# A nanobody against YbeY, swap by swap

The starting design is a 117-residue nanobody modeled against the endoribonuclease YbeY from a Berkelbacteria bacterium.

Target: MSHVIELVEDVRSPVSHDVLAKHLRQILDANFHQFATVEVLMTTDAKIQELNRIHRAKDTVTDVLSFPTAIDSEQGLVVPELTKTVYLGTIVISIPQAKRQIGHFGQDLSAEVLGLAEHGLRHLLGHDHDEDGQWKE

Starting nanobody: QVQLQESGGGLVQPGGSLRLSCAASGSLLGYYMVGWYRQAPGKQRELVAAIGFVNLTSYADSVKGRFTISRDNAKNTVYLQMNSLKPEDTAVYYCTAEGYMPNGDYWGQGTQVTVSS

Predicted starting complex, target first:
């Protein structure tokens, strides 16, 4: 049994599923005590901007968003039927934005996207925020 | 804001099937993680099935292999196909869309499913 990384491509990923999964599993192995499922969506500026507007009240493109599965304590974990893993949530990456900002996390598009995915995963694991450590944002 | 309306509940005999629908207005469900919860009398509410932003589905162990969650973005609707129903599936079923601060989660009013032998 292993960590499950689901890759969903609105836009063609510059990183293969195998490479992405290997990278994120290494981070999960080091930082999470159970087997996890994480969904990664590679998408457009338009989709991530709308998600940012709806869920963060910011009508602008961004490079990565992380959406924890549940913020209510009674619903903090979703157990997938197929894998019996903890469903952590979804990392959403704009590929066009990643292309425009190559150099922030990596020297080419693939490395930039891997860095964004790692950054997004750290947010899911740490529930990063700008208040008291809650991931309500 | 999104408003959710469940339908498709009713009385069914054990072994039967029902299909619940969760129709949304005010926003597109494709931008939300959507769940089905149920609450039986005297029990805590429990997550039954969930569908992520695109394709990832998950199920409680008690319904795996019998229930299927799906999304039809063209109709702005999420479905719960419930097969091989058992008396212990009797509950009010709620559709939810996960929100973040400040709005919290969005909930429908619920639809009653009764499995009676």
């Amino acid at each position: 049994m292993s960590h499950v990384i689901e890759l969903v491509e609105d836009v063609r990923s510059p990183v293969s599923h195998d490479v992405l999964a290997k990278h994120l599993r290494q981070i999960l192995d080091a930082n999470f005590h159970q087997f996890a499922t994480v969904e990664v969506l590679m998408t457009t500026d338009a989709k991530i901007q709308e998600l940012n507007r709806i869920h963060r009240a910011k009508d602008t493109v961004t490079d990565v968003l992380s959406f924890p599965t549940a913020i209510d304590s009674e619903q903090g974990l979703v157990v997938p039927e197929l894998t019996k893993t903890v469903y952590l949530g979804t990392i959403v990456i704009s590929i066009p934005q990643a292309k425009r900002q190559i150099g922030h996390f990596g020297q080419d598009l693939s490395a930039e996207v891997l860095g964004l995915a790692e950054h997004g995963l750290r947010h899911l694991l740490g529930h990063d925020h700008d208040e008291d450590g809650q991931w309500k944002e | 804001q999104v408003q959710l309306q469940e339908s498709g509940g009713g009385l069914v005999q054990p072994g039967g099937s029902l299909r619940l629908s969760c129709a949304a207005s005010g926003s597109l469900l494709g931008y939300y993680m959507v769940g089905w919860y149920r609450q039986a009398p005297g029990k805590q509410r429990e997550l039954v099935a969930a569908i992520g932003f695109v394709n990832l589905t998950s199920y409680a162990d008690s319904v795996k292999g019998r229930f299927t969650i799906s999304r039809d973005n063209a109709k702005n609707t999420v479905y719960l196909q419930m097969n091989s129903l058992k008396p212990e599936d009797t509950a009010v079923y709620y559709c939810t869309a996960e929100g973040y601060m400040p709005n919290g989660d969005y909930w429908g009013q619920g639809t009653q499913v009764t499995v009676s032998s």

Numbering runs sequentially along each chain, with no antibody scheme. All structures here are computed, so every effect on binding is a prediction, not a measurement.

The binder's CDR1 lies along a target helix, with Y31 against K47, E50, L51 and I54 and its backbone hydrogen-bonded to H55. CDR2 covers neighboring strands: F53 touches the target's F67 and T90 as well as helix residue L51, V54 meets V8 and L41, and the L56 backbone bonds to E39. From CDR3, Y100 rests against the target's H55, F67 and P68.

## S27D/Y31W/S58K/E98Q

S27D/Y31W/S58K/E98Q gives a predicted loss against the starting design. The variant has no reliable placement on the target, so its contacts cannot be read. Tryptophan may be too bulky for the helix site that Y31 fills, but the other swaps could equally be responsible.

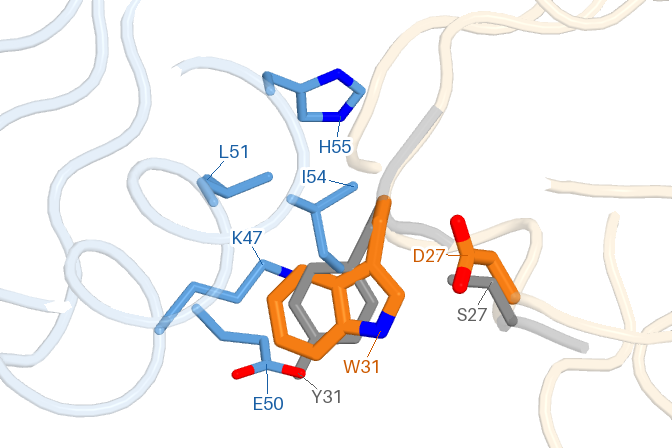
Y31W and S27D near target K47, E50, L51, I54 and H55, with old side chains gray, new ones orange and target residues blue. Throughout, dashed lines are the polar contacts of just the one model drawn; the text counts only contacts that most of the models share.

## Y31F/V54T/E98Q

With Y31F/V54T/E98Q, predicted binding is essentially unchanged. F31 keeps the tyrosine's helix contacts, suggesting that the hydroxyl is dispensable. T54, shaped much like valine, stays against the target's V8 and L41 and adds a hydrogen bond to E39. Q98 bonds to the target's P68 backbone while Y100 stops doing so. The starting design stays.

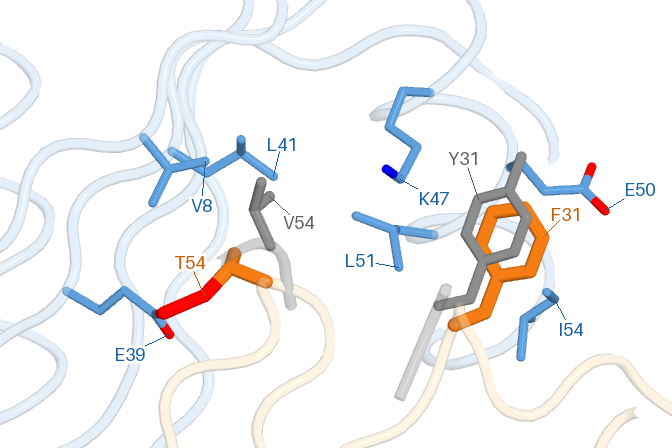
Y31F and V54T with target V8, E39, L41, K47, E50, L51 and I54.

## F53L/S58A

F53L/S58A brings a large predicted gain. Leucine keeps the target's F67 but gives up L51 and T90, while A58 settles against V79, which serine only grazed. The binder's N55 gains a backbone hydrogen bond to E39, and M101 reaches H55. A smaller residue at 53 may let CDR2 seat better, though neither swap is tested alone. Both carry forward in the best design so far.

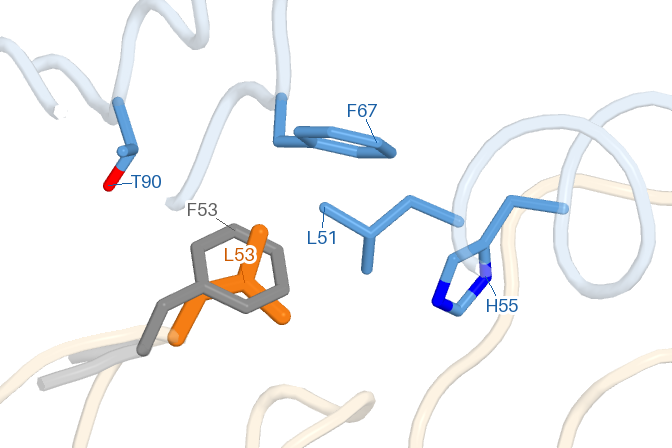
F53L with target L51, H55, F67 and T90.

## G30E/G52S/L56S

G30E/G52S/L56S leaves the prediction about level. Both new serines hydrogen-bond to the target's E39, but the backbone bonds from binder positions 55 and 56 disappear, along with leucine's contacts with T37 and Y87. E30 finds no lasting partner. The new bonds plausibly just offset what is lost, and the swaps are not kept.

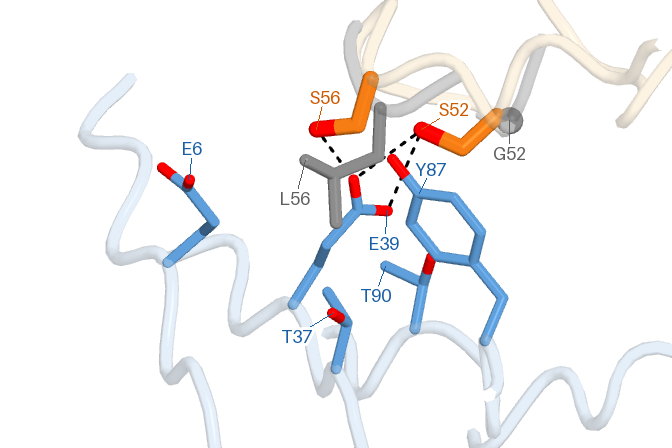
L56S and G52S with target E6, T37, E39, Y87 and T90.

## Y31F/L56S

A large predicted loss follows Y31F/L56S. F31 no longer reaches the target's K47, and S56 bonds to E39 but leaves T37 and Y87. The binder also loses the N55 backbone bond to E39 and the Y100 bond to P68. Each swap has already appeared in a neutral variant, so the cost seems to depend on the accompanying residues.

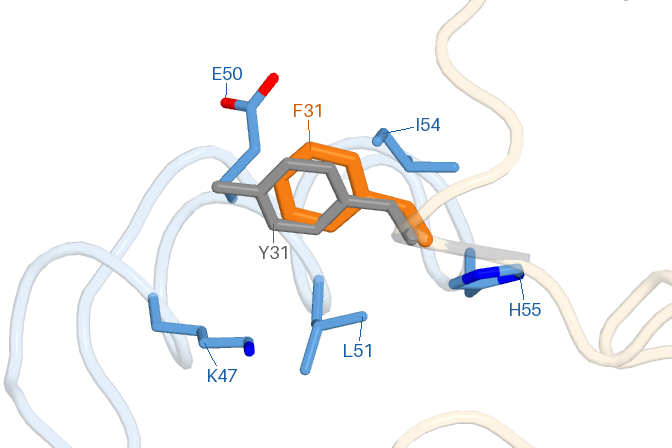
Y31F against target K47, E50, L51, I54 and H55.

## L56F/M101H

L56F/M101H produces neither a predicted gain nor a loss. F56 preserves the backbone bond to the target's E39 and lies against V79 and Y87, so an aromatic ring appears to fit here. H101 keeps H55 but gives up methionine's contacts with R56 and A57. The best design so far stands.

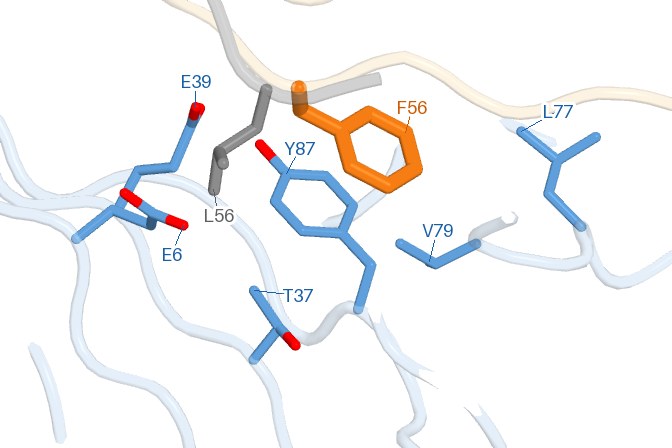
L56F with target E6, T37, E39, L77, V79 and Y87.

## Y31H/L56H/Y100M/M101W

For Y31H/L56H/Y100M/M101W, the result is a large predicted loss. The binder shifts, H31 loses the target's K47, and H56 leaves Y87. M100 has no hydroxyl to bond to the P68 backbone, and W101 makes no persistent contact. All three CDRs give something up, so no one swap can be blamed.

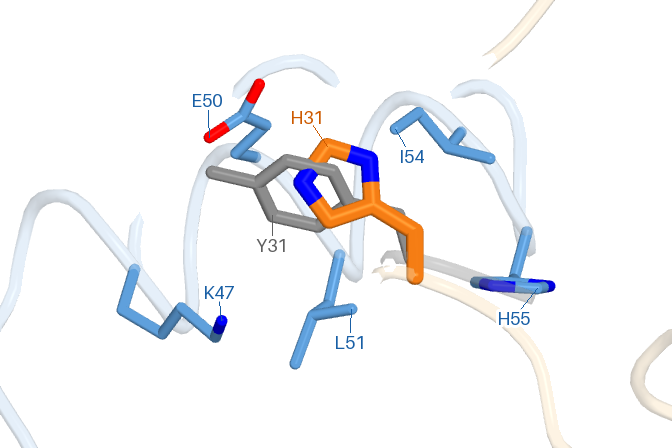
Y31H against target K47, E50, L51, I54 and H55.

## G30E/Y31F/G52S/N55R

G30E/Y31F/G52S/N55R yields a predicted gain. R55 keeps the backbone bond to the target's E39, lies against V8 and forms a salt bridge with E6. S52 bonds to E39 and touches Y87, F31 retains the helix contacts, and E30 still has no steady partner. The binder's L53 also regains L51.

Arginine is an appealing explanation, since it is long and positive beside acidic strands, and the other swaps have appeared before without a gain. It is not isolated, however. All four enter the best design so far.

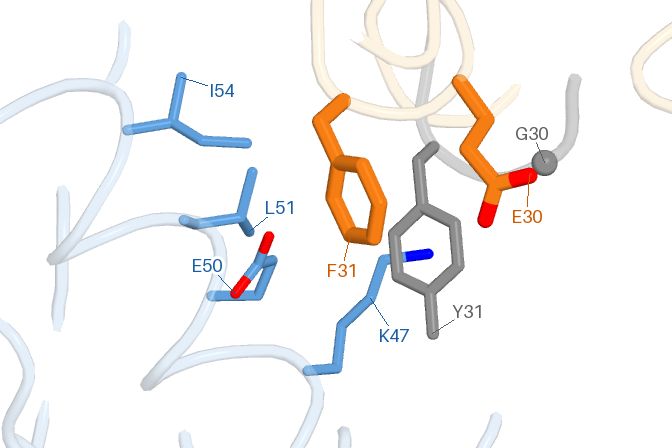
Y31F and G30E near target K47, E50, L51 and I54.

## V54M/E98Q

V54M/E98Q comes out as a predicted loss. Methionine keeps valine's partners and extends to the target's T90, but L53 moves from L51 to T90 and R55 loses its backbone bond to E39. Q98 bonds to the backbone of P68 instead of A70. Since E98Q was earlier part of a neutral variant, crowding by the longer residue at 54 is a reasonable suspect.

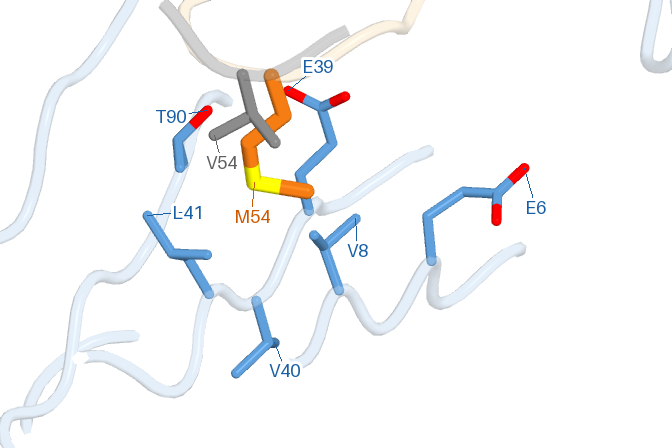
V54M with target E6, V8, E39, V40, L41 and T90.

## A50M/E98M/Y100F

Predicted binding holds steady with A50M/E98M/Y100F. M50 reaches the target's T69 and Y87, while F100 keeps H55, F67 and P68 and adds W135. In exchange, binder positions 98 and 100 lose their hydrogen bonds to the target backbone. Added nonpolar contact may balance those bonds, and none of the swaps is kept.

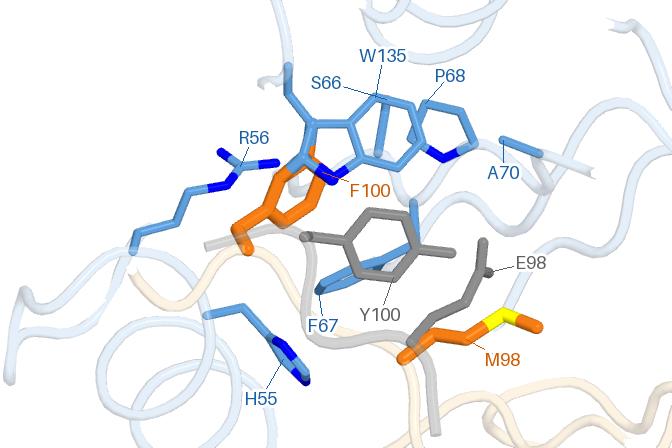
Y100F and E98M with target H55, R56, S66, F67, P68, A70 and W135.

## A50T/V54L/L56N

A50T/V54L/L56N incurs a large predicted loss. T50 meets the target's L77, and N56 hydrogen-bonds to E6 and E39 but loses the backbone bond leucine made. L54 extends to T90, as methionine did, and L53 again leaves L51. The binder shifts, with S52 losing Y87 and R55 losing V8. This also fits crowding at 54, although the polar residue at 56 may contribute.

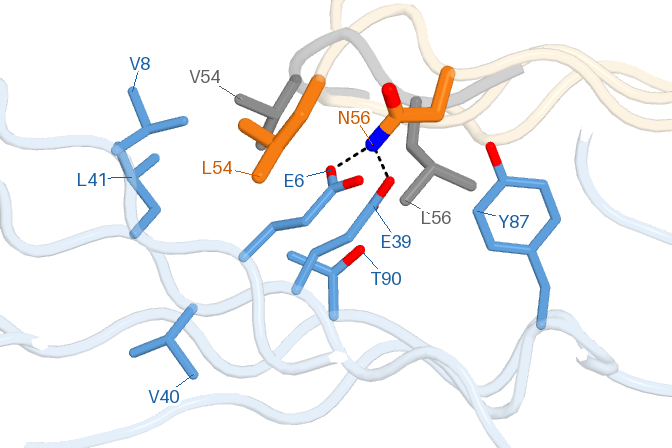
V54L and L56N with target E6, V8, E39, V40, L41, Y87 and T90.

## F31I/S52N/A58Y

With F31I/S52N/A58Y comes a large predicted loss. The variant cannot be placed with any certainty, so contacts offer no explanation. Chemically, it removes the ring lying against the target helix and enlarges two small CDR2 residues, any of which could disturb the fit.

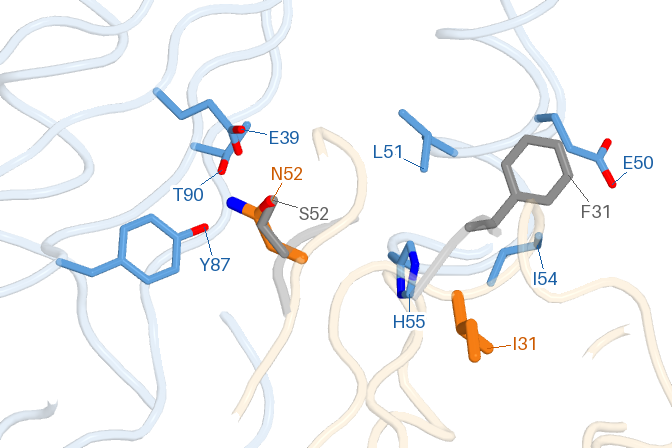
F31I and S52N, with the variant laid onto the earlier design's pose, near target E39, E50, L51, I54, H55, Y87 and T90.

## L56A/G99T/G104E

L56A/G99T/G104E delivers a predicted gain. Alanine keeps the backbone bond to the target's E39 and the contact with Y87, so a large side chain seems unnecessary at 56. T99 trades glycine's backbone bond to H55 for contact with I54 and H55, while E104 has no regular partner. The binder shifts, and E30 now forms a salt bridge with the target's K47 while framework L47 meets V78. The gain may owe as much to this reseating as to any one side chain. All three swaps join the best design so far.

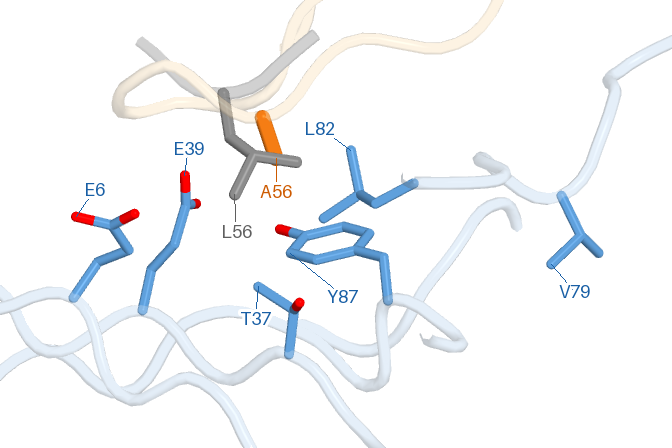
L56A with target E6, T37, E39, V79, L82 and Y87.

## F31Y/L53P

F31Y/L53P results in a large predicted loss. Tyrosine makes the same helix contacts as phenylalanine, but P53 loses the target's F67 and finds nothing in its place. The binder shifts, and Y100 loses a backbone bond to H55. Proline is the likelier cause, since it removes a nonpolar contact and constrains the CDR2 backbone.

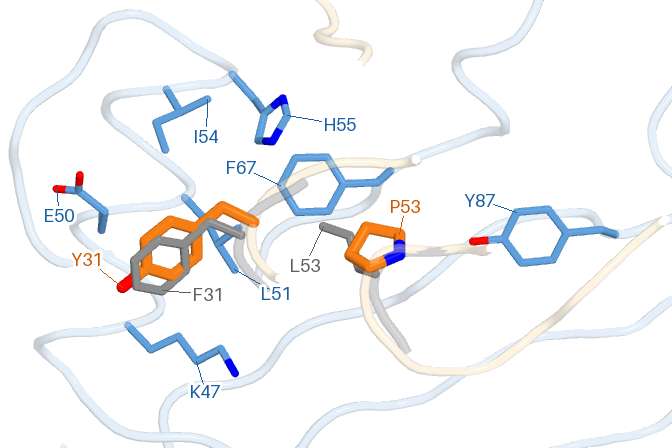
F31Y and L53P with target K47, E50, L51, I54, H55, F67 and Y87.

## A58P/T99P/M101E

The prediction for A58P/T99P/M101E is a large loss. P58 exchanges the target's P80 for L77 and Y87. P99 only brushes H55, and E101 keeps little of methionine's contact with H55, R56 and A57, even though R56 offers an opposite charge. The binder shifts and the E30 salt bridge with K47 breaks. CDR3's looser hold on the helix may explain much of the cost.

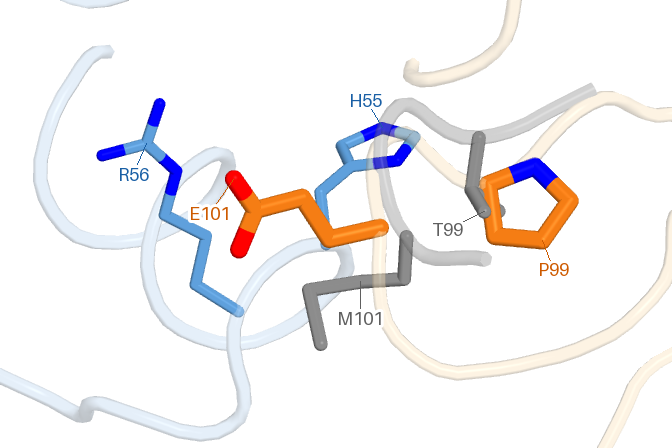
M101E and T99P near target H55 and R56, with the old binder laid onto the new pose.

## The resulting design

The best design overall carries G30E/Y31F/G52S/F53L/N55R/L56A/S58A/G99T/G104E. It shows a large predicted gain over the start, and its interface is modeled with confidence.

Final nanobody: QVQLQESGGGLVQPGGSLRLSCAASGSLLEFYMVGWYRQAPGKQRELVAAISLVRATAYADSVKGRFTISRDNAKNTVYLQMNSLKPEDTAVYYCTAETYMPNEDYWGQGTQVTVSS

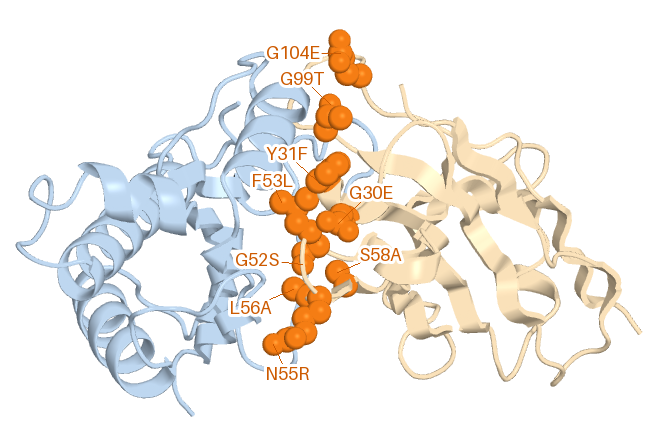
The whole final complex, with the target pale blue, the binder pale orange and side chains that differ from the start as orange spheres.

## What this target wants

Along the target helix, the predictions favor phenylalanine or tyrosine at binder position 31, with a glutamate at 30 that can reach K47. In CDR3 they favor threonine at 99 against I54 and H55, an aromatic at 100 against H55, F67 and P68, and methionine at 101 over the helix end.

On the strands, they favor a compact CDR2 whose backbone bonds to the target's E39 from positions 55 and 56. The preferred side chains are serine at 52 for E39, leucine at 53 for F67, a valine-sized residue at 54 for V8 and L41, arginine at 55 for E6, and alanine at 56 and 58.

The predictions argue against proline at 53, 58 or 99, longer side chains at 54, and tryptophan, histidine or isoleucine at 31. Polar residues at 56 never accompany a gain, even when they add hydrogen bonds. Because the swaps all come in groups, these preferences are inferences about combinations that keep the modeled binder seated on both helix and strands.